The capping complex subunit for YIEGIA, from Bacillaceae, posed a problem of mixed chemistry. Hydrophobic side chains on its strands and loops lie among polar and charged ones, so a binder has to cover the greasy surface without burying polar groups that have no partner.

Target sequence: MGREGSMKPPYEILAYLTSNRDRVINGGPLLLYSSDLDELKQMTVDIAKGLKADVVQMTNGDFLVIRI

Starting design, a 93-residue helical minibinder: SERALYINQLWILIGINRHLEKRQGVEAFRIVADKLEEALSYLEKRDFKRAYEVAEELEEEVDRFIEEDPKNRGYYLNVRKFLRDFKAFLKRQ

Computed backbone of the complex, before any changes:
Amino acid sequence: MGREGSMKPPYEILAYLTSNRDRVINGGPLLLYSSDLDELKQMTVDIAKGLKADVVQMTNGDFLVIRI
Amino acid sequence: SERALYINQLWILIGINRHLEKRQGVEAFRIVADKLEEALSYLEKRDFKRAYEVAEELEEEVDRFIEEDPKNRGYYLNVRKFLRDFKAFLKRQ
């Protein structure tokens, strides 16, 4: 029998990282920018390690740092 | 713009569901991600009617997933909540 009525999000979005400074997102996650793609990837990895969180690389070139 | 916000929310949900499929091996997450990507394609073209149709189809699948895979119910409920908000936005267009 499953839990009923739970409305808490099942994960946390800790950071959104992008090389596109025009990216529009709802507030909440830490929004980070770099035009240097190698730097962007390194920032993502460092943040995820520091927060013990997962990295999601999206096909639009952006990254998420999430905790499930 | 509200459309730009939904485009970004779609990207986020696609990414999360593909990640969940990778971690758990559960096909339902791939189906969710594939349908969201289809809806995103229509939304980017401003084809609100077809984006709405895809969102309706996915909501039906998600309702089945809630019953069939209750251990992941929270993930499916989160998608369903998004789809209801997204359909309301599409109807206003």

Structures and outcomes alike were computed rather than measured, with each mutation's effect inferred from the predicted interface.

The binder's helix 1 ran from target V24 and I25, across Y16 and L64, to D54, while helix 4 lay against target P10 and Y11. Every mutation was made in the binder, on the current lead, which was initially the starting design.

## Variant 1

With N8S, G74L and N78D, the modelled interface deteriorated. In helix 1, N8 had hydrogen-bonded to target Y16 and rested against target R23, V24 and I25, whereas the shorter serine only grazed I25. In helix 4, L74 reached target M7 and P10, and D78 kept the hydrogen bond to target Y11. The contacts point toward position 8, though the combination cannot settle it.

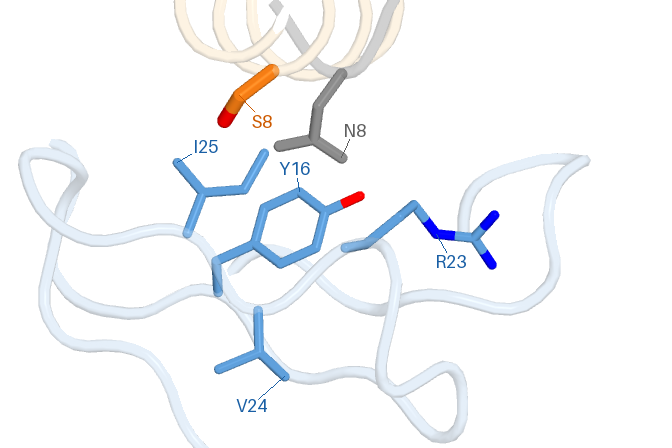
N8S beside target Y16, R23, V24 and I25, with the old side chain gray, the new one orange and the target's residues blue. Throughout, dashed lines are the polar contacts of just the one model drawn; some don't hold up in repeat predictions, and the text doesn't count them.

## Variant 2

L5Y, N8H and Y75Q also made the modelled interface deteriorate. Tyrosine at position 5 lost leucine's hold on target V24 and I25, and H8 touched target Y16 without hydrogen-bonding to it. Q75 bonded to the backbone of target P10 but gave up the contact with target Y11. Packing had thinned on both helices.

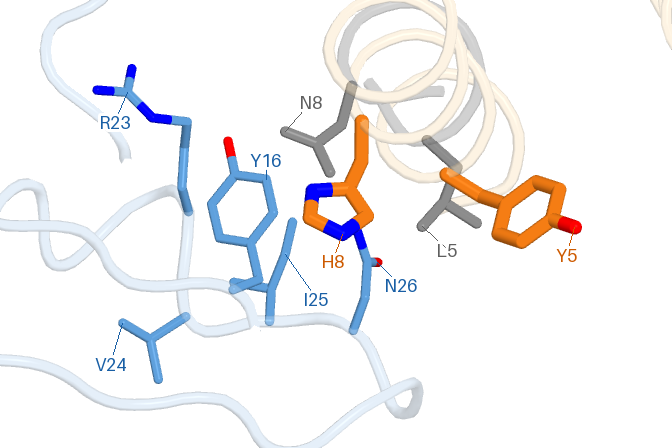
N8H and L5Y with target Y16, R23, V24, I25 and N26.

## Variant 3

The modelled interface deteriorated with I12V, R73L and N78Q. Valine kept isoleucine's partners, target Y16 and L64. However, leucine could not reproduce the hydrogen bond from R73 to the backbone of target R3, and Q78 no longer bonded to target Y11. Those polar losses are plausible causes, though neither was isolated.

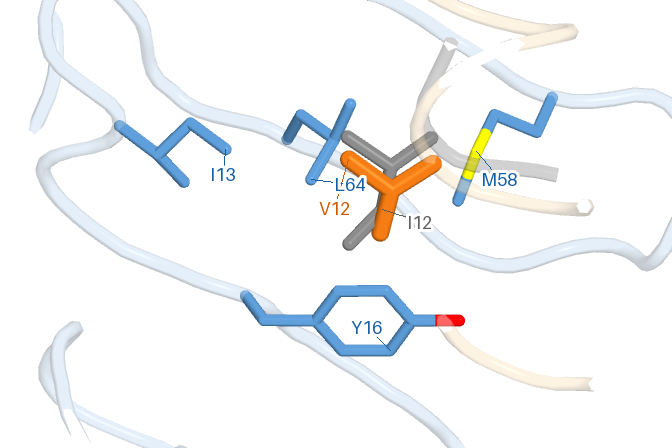
I12V among target I13, Y16, M58 and L64.

## Variant 4

Combining N8K, G74R and Y75L caused a large deterioration in the modelled interface, and the binder shifted on the target. K8 lost the hydrogen bond to target Y16, and binder A4 and L5 left target V24. R74 bonded to the backbone of target K8 and P9, and L75 kept tyrosine's partners, but the new bonds apparently did not make up for the disturbance to helix 1.

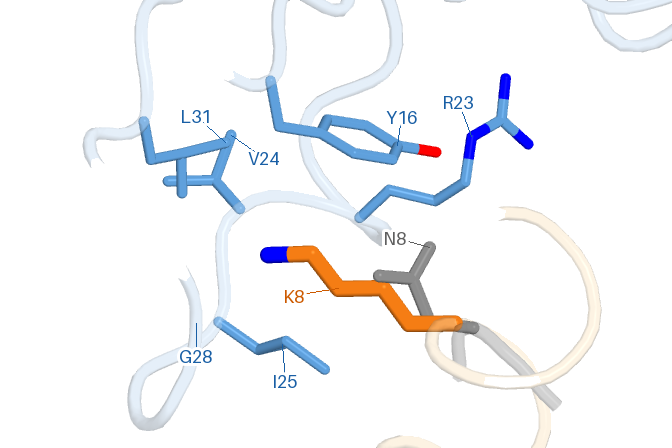
N8K near target Y16, R23, V24, I25, G28 and L31.

## Variant 5

After A4F, G15M and N78I, the modelled interface deteriorated sharply. The binder could not be placed reliably, so the new contacts are unknown. A4 had sat against target V24 and G15 just off target V56 and M58, where larger side chains may have crowded helix 1. Isoleucine also lacks the amide that N78 had offered target Y11.

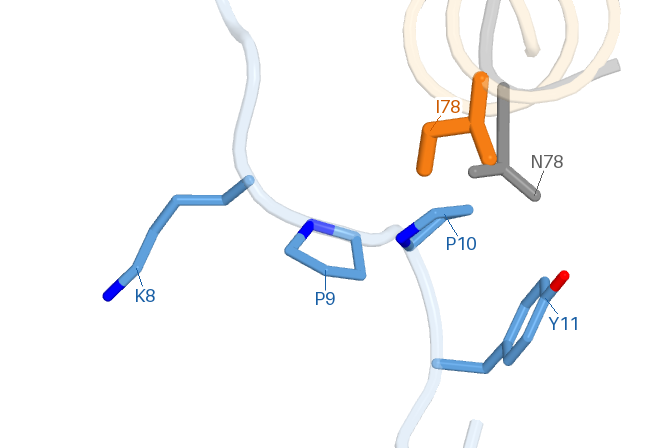
N78I laid onto the lead's pose, with target K8, P9, P10 and Y11.

## Variant 6

Q9L, W11N and H19M, all in helix 1, brought a severe deterioration of the modelled interface and left its geometry uncertain. Q9 had only brushed target N26, but W11 had covered target T59 and N60, and H19 had hydrogen-bonded to target D54. Asparagine offers far less surface than tryptophan, and methionine cannot donate that bond; either could have mattered.

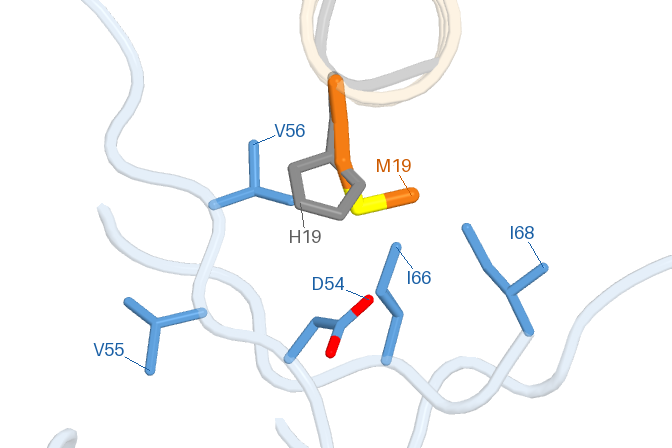
H19M laid onto the lead's pose, with target D54, V55, V56, I66 and I68.

## Variant 7

With L5R, W11E and A55V, the modelled interface deteriorated greatly, and no dependable arrangement emerged. Charges replaced both the leucine on target V24 and I25 and the ring on target T59 and N60, and charges are costly to bury. A55, in helix 3, had made no lasting contact with the target.

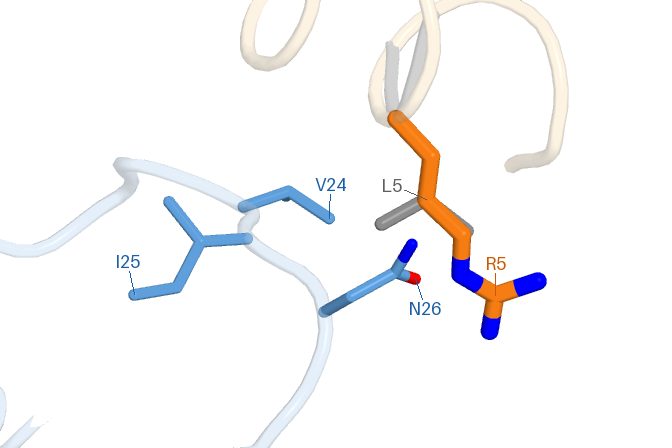
L5R laid onto the lead's pose, with target V24, I25 and N26.

## Variant 8

N8H alone made the modelled interface deteriorate. Histidine still touched target Y16 and I25, but the hydrogen bond was gone, and binder A4 and L5 lost target V24. This isolated position 8: the compact amide of asparagine seems to fit between Y16 and the loop better than a ring, consistent with the serine and lysine variants also faring poorly.

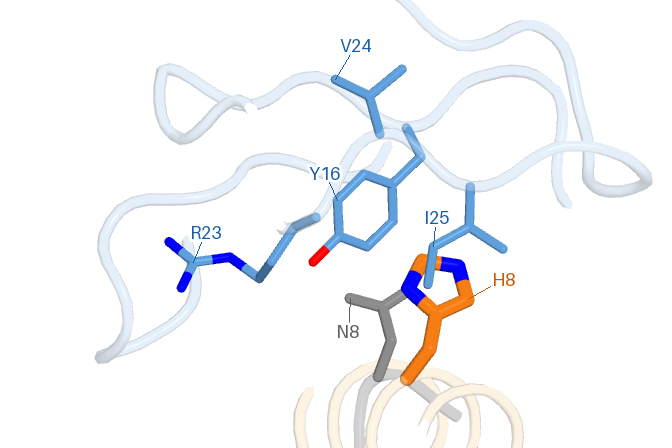
N8H with target Y16, R23, V24 and I25.

## Variant 9

L5I, W11E and N78M led to a steep deterioration in the modelled interface, with no trustworthy placement to inspect. Isoleucine preserved the hydrophobic character facing target V24 and I25, while methionine removed the polar group facing target Y11. Every variant that had taken the ring from position 11 had now lost its placement, which is suggestive, although other mutations always came along.

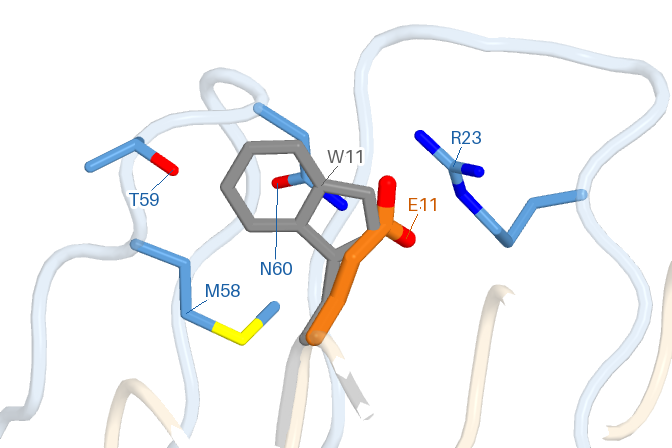
W11E near target R23, M58, T59 and N60.

## Variant 10

A4I, L5A and G74A left the modelled interface essentially unchanged. Positions 4 and 5 let go of target V24 and I25, while A74 settled against target P10. Binder N8 traded its hydrogen bond to target Y16 for one to the backbone of target V24. The tip of helix 1 thus appeared adaptable, perhaps because asparagine could find another partner. These mutations were not kept.

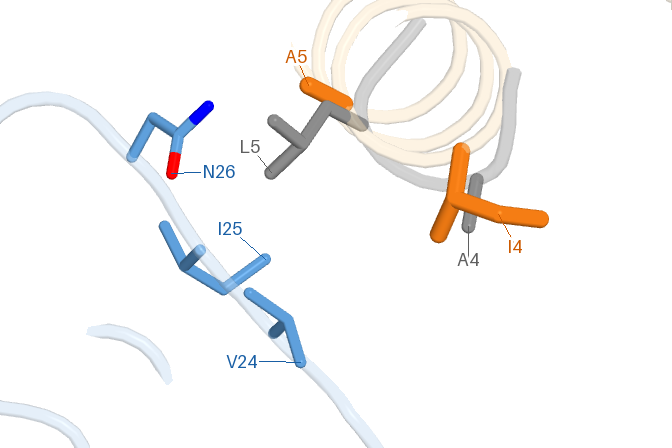
L5A and A4I beside target V24, I25 and N26.

## Variant 11

With W11Y, R23K and N78Y, the modelled interface improved, and this became the current lead. Binder Y11 kept a ring on target T59 and N60, and K23 preserved the salt bridge to target D54. Y78 gave up the bond to target Y11 and lay along target M7, K8 and P9, while binder K81 reached M7 and binder I16 reached target I66. Broader packing may explain the gain, but no mutation can be credited alone.

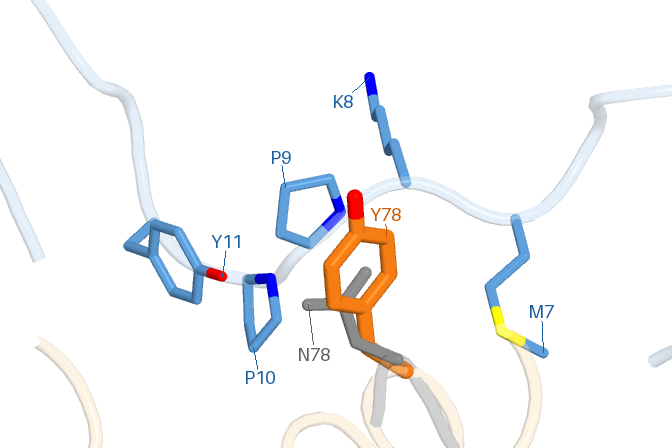
N78Y with target M7, K8, P9, P10 and Y11.

## Variant 12

The modelled interface held about steady with G74D, L77M and Y78F, which were not carried forward. D74 and M77 only skimmed the target's N-terminal loop. F78 kept tyrosine's contacts and extended to target P10 and Y11, suggesting that the hydroxyl of Y78 was dispensable.

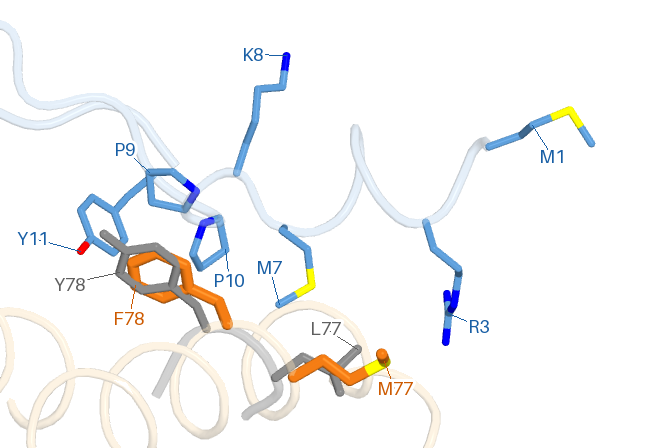
Y78F and L77M with target M1, R3, M7, K8, P9, P10 and Y11.

## Variant 13

Q9E alone improved the modelled interface and joined the current lead. Glutamine had hardly met target N26, whereas glutamate hydrogen-bonded to it. A carboxylate is a strong acceptor for an asparagine's amide, which probably accounts for the gain, even though binder I16 lost target I66.

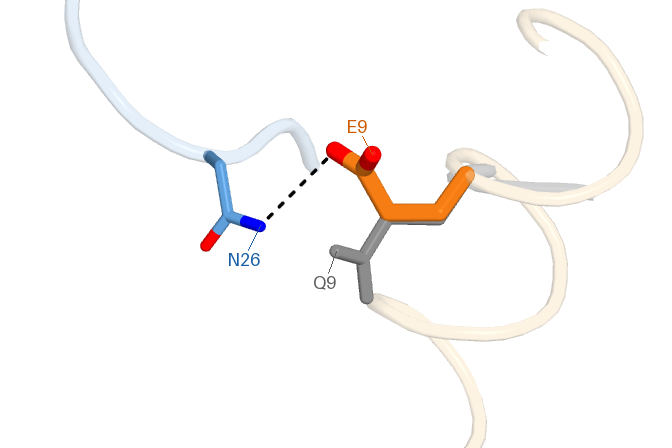
Q9E facing target N26.

## Variant 14

E9T, also made alone, caused the modelled interface to deteriorate markedly. Threonine, shorter and uncharged, lost the bond to target N26. Binder N8 also came off target Y16, and binder Y11 off target T59. The effect seems too large for that bond alone; a β-branched residue, less comfortable in a helix, may have unsettled its neighbours.

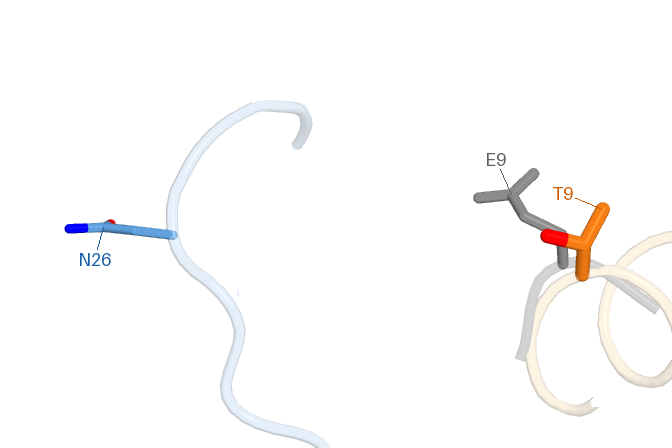
E9T facing target N26.

## Variant 15

L20E, Y78K and R84Q produced a large deterioration of the modelled interface. E20 put a charge where leucine had rested on target I68, and nearly lost that contact. K78 left target M7, K8 and P9 for P10 and Y11, and Q84 forfeited arginine's salt bridge to target E4. Any of these could have contributed.

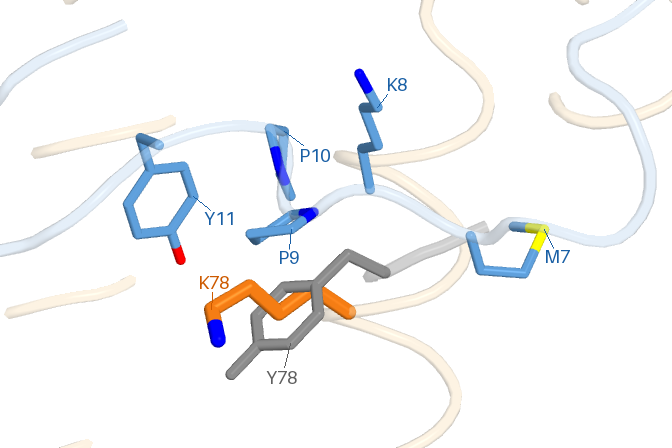
Y78K with target M7, K8, P9, P10 and Y11.

## Variant 16

The modelled interface improved with L20V, Y78D and K81S, all of which entered the current lead. V20 only grazed target I68, and S81 gave up lysine's packing on target E4, G5 and M7. D78 lay against target P9 and Y11 and restored the hydrogen bond to Y11. That bond may have helped, but with so much packing lost, the contacts do not fully explain the gain. Aspartate had also appeared here in variant 1, where its companions may have masked a benefit.

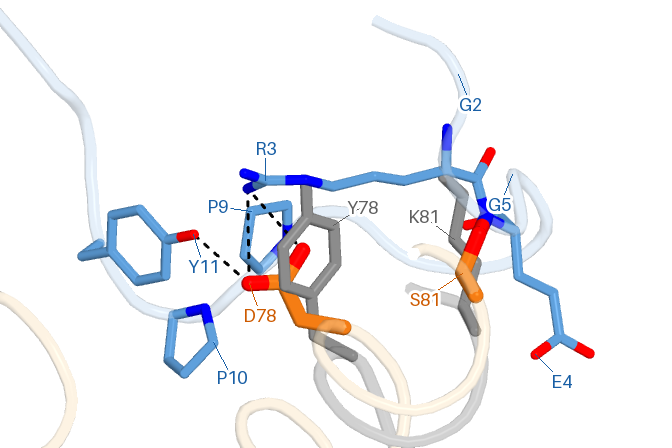
Y78D and K81S with target G2, R3, E4, G5, P9, P10 and Y11.

## Variant 17

With D78L, R84Q and D85Y, the modelled interface deteriorated heavily. Leucine touched target P10 and Y11 but could not hydrogen-bond, Q84 again lost the salt bridge to target E4, and Y85 found no stable partner. Binder A4 and L5 also left the target's V24–I25 loop. R84Q had now featured in two large declines, though never alone.

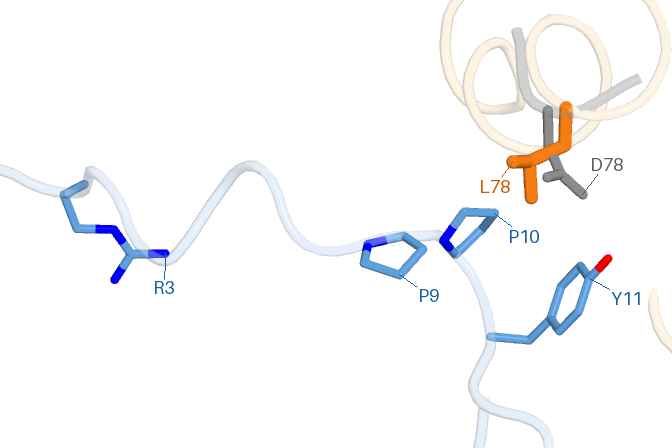
D78L with target R3, P9, P10 and Y11.

## What the predictions favor

The best design was variant 16, carrying Q9E, W11Y, L20V, R23K, N78D and K81S. Its modelled interface was confidently placed and greatly improved over the start.

Final design: SERALYINELYILIGINRHVEKKQGVEAFRIVADKLEEALSYLEKRDFKRAYEVAEELEEEVDRFIEEDPKNRGYYLDVRSFLRDFKAFLKRQ

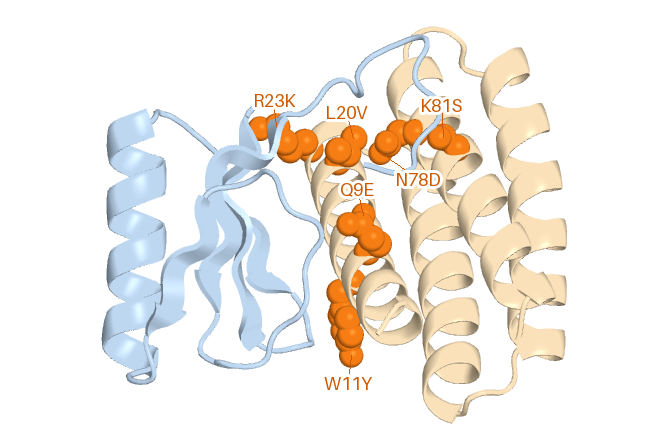
The whole final complex, with the target pale blue, the binder pale orange and the side chains that differ from the start as orange spheres.

On helix 1, the predictions favor asparagine at position 8, between target Y16 and the V24 loop, and glutamate at 9, facing target N26. These have the clearest support, from single mutations. They also favor an aromatic ring at 11, over target T59 and N60. The leads all kept isoleucines at 12 and 16 on target L64, and H19 and a basic residue at 23 on target D54, although their individual contributions were not isolated.

On helix 4, the favored arrangement has Y75 on target P10 and Y11, and R80 and R84 paired with target E4. Position 78 appeared to accept either an aromatic ring along the target loop or a short polar side chain bonding to target Y11, with aspartate in the best design.

The predictions argue against histidine at 8 and threonine at 9. More tentatively, they disfavor serine or lysine at 8, losing the ring at 11, bulk at 15, charge at 5 or 20, and removing the arginine at 84.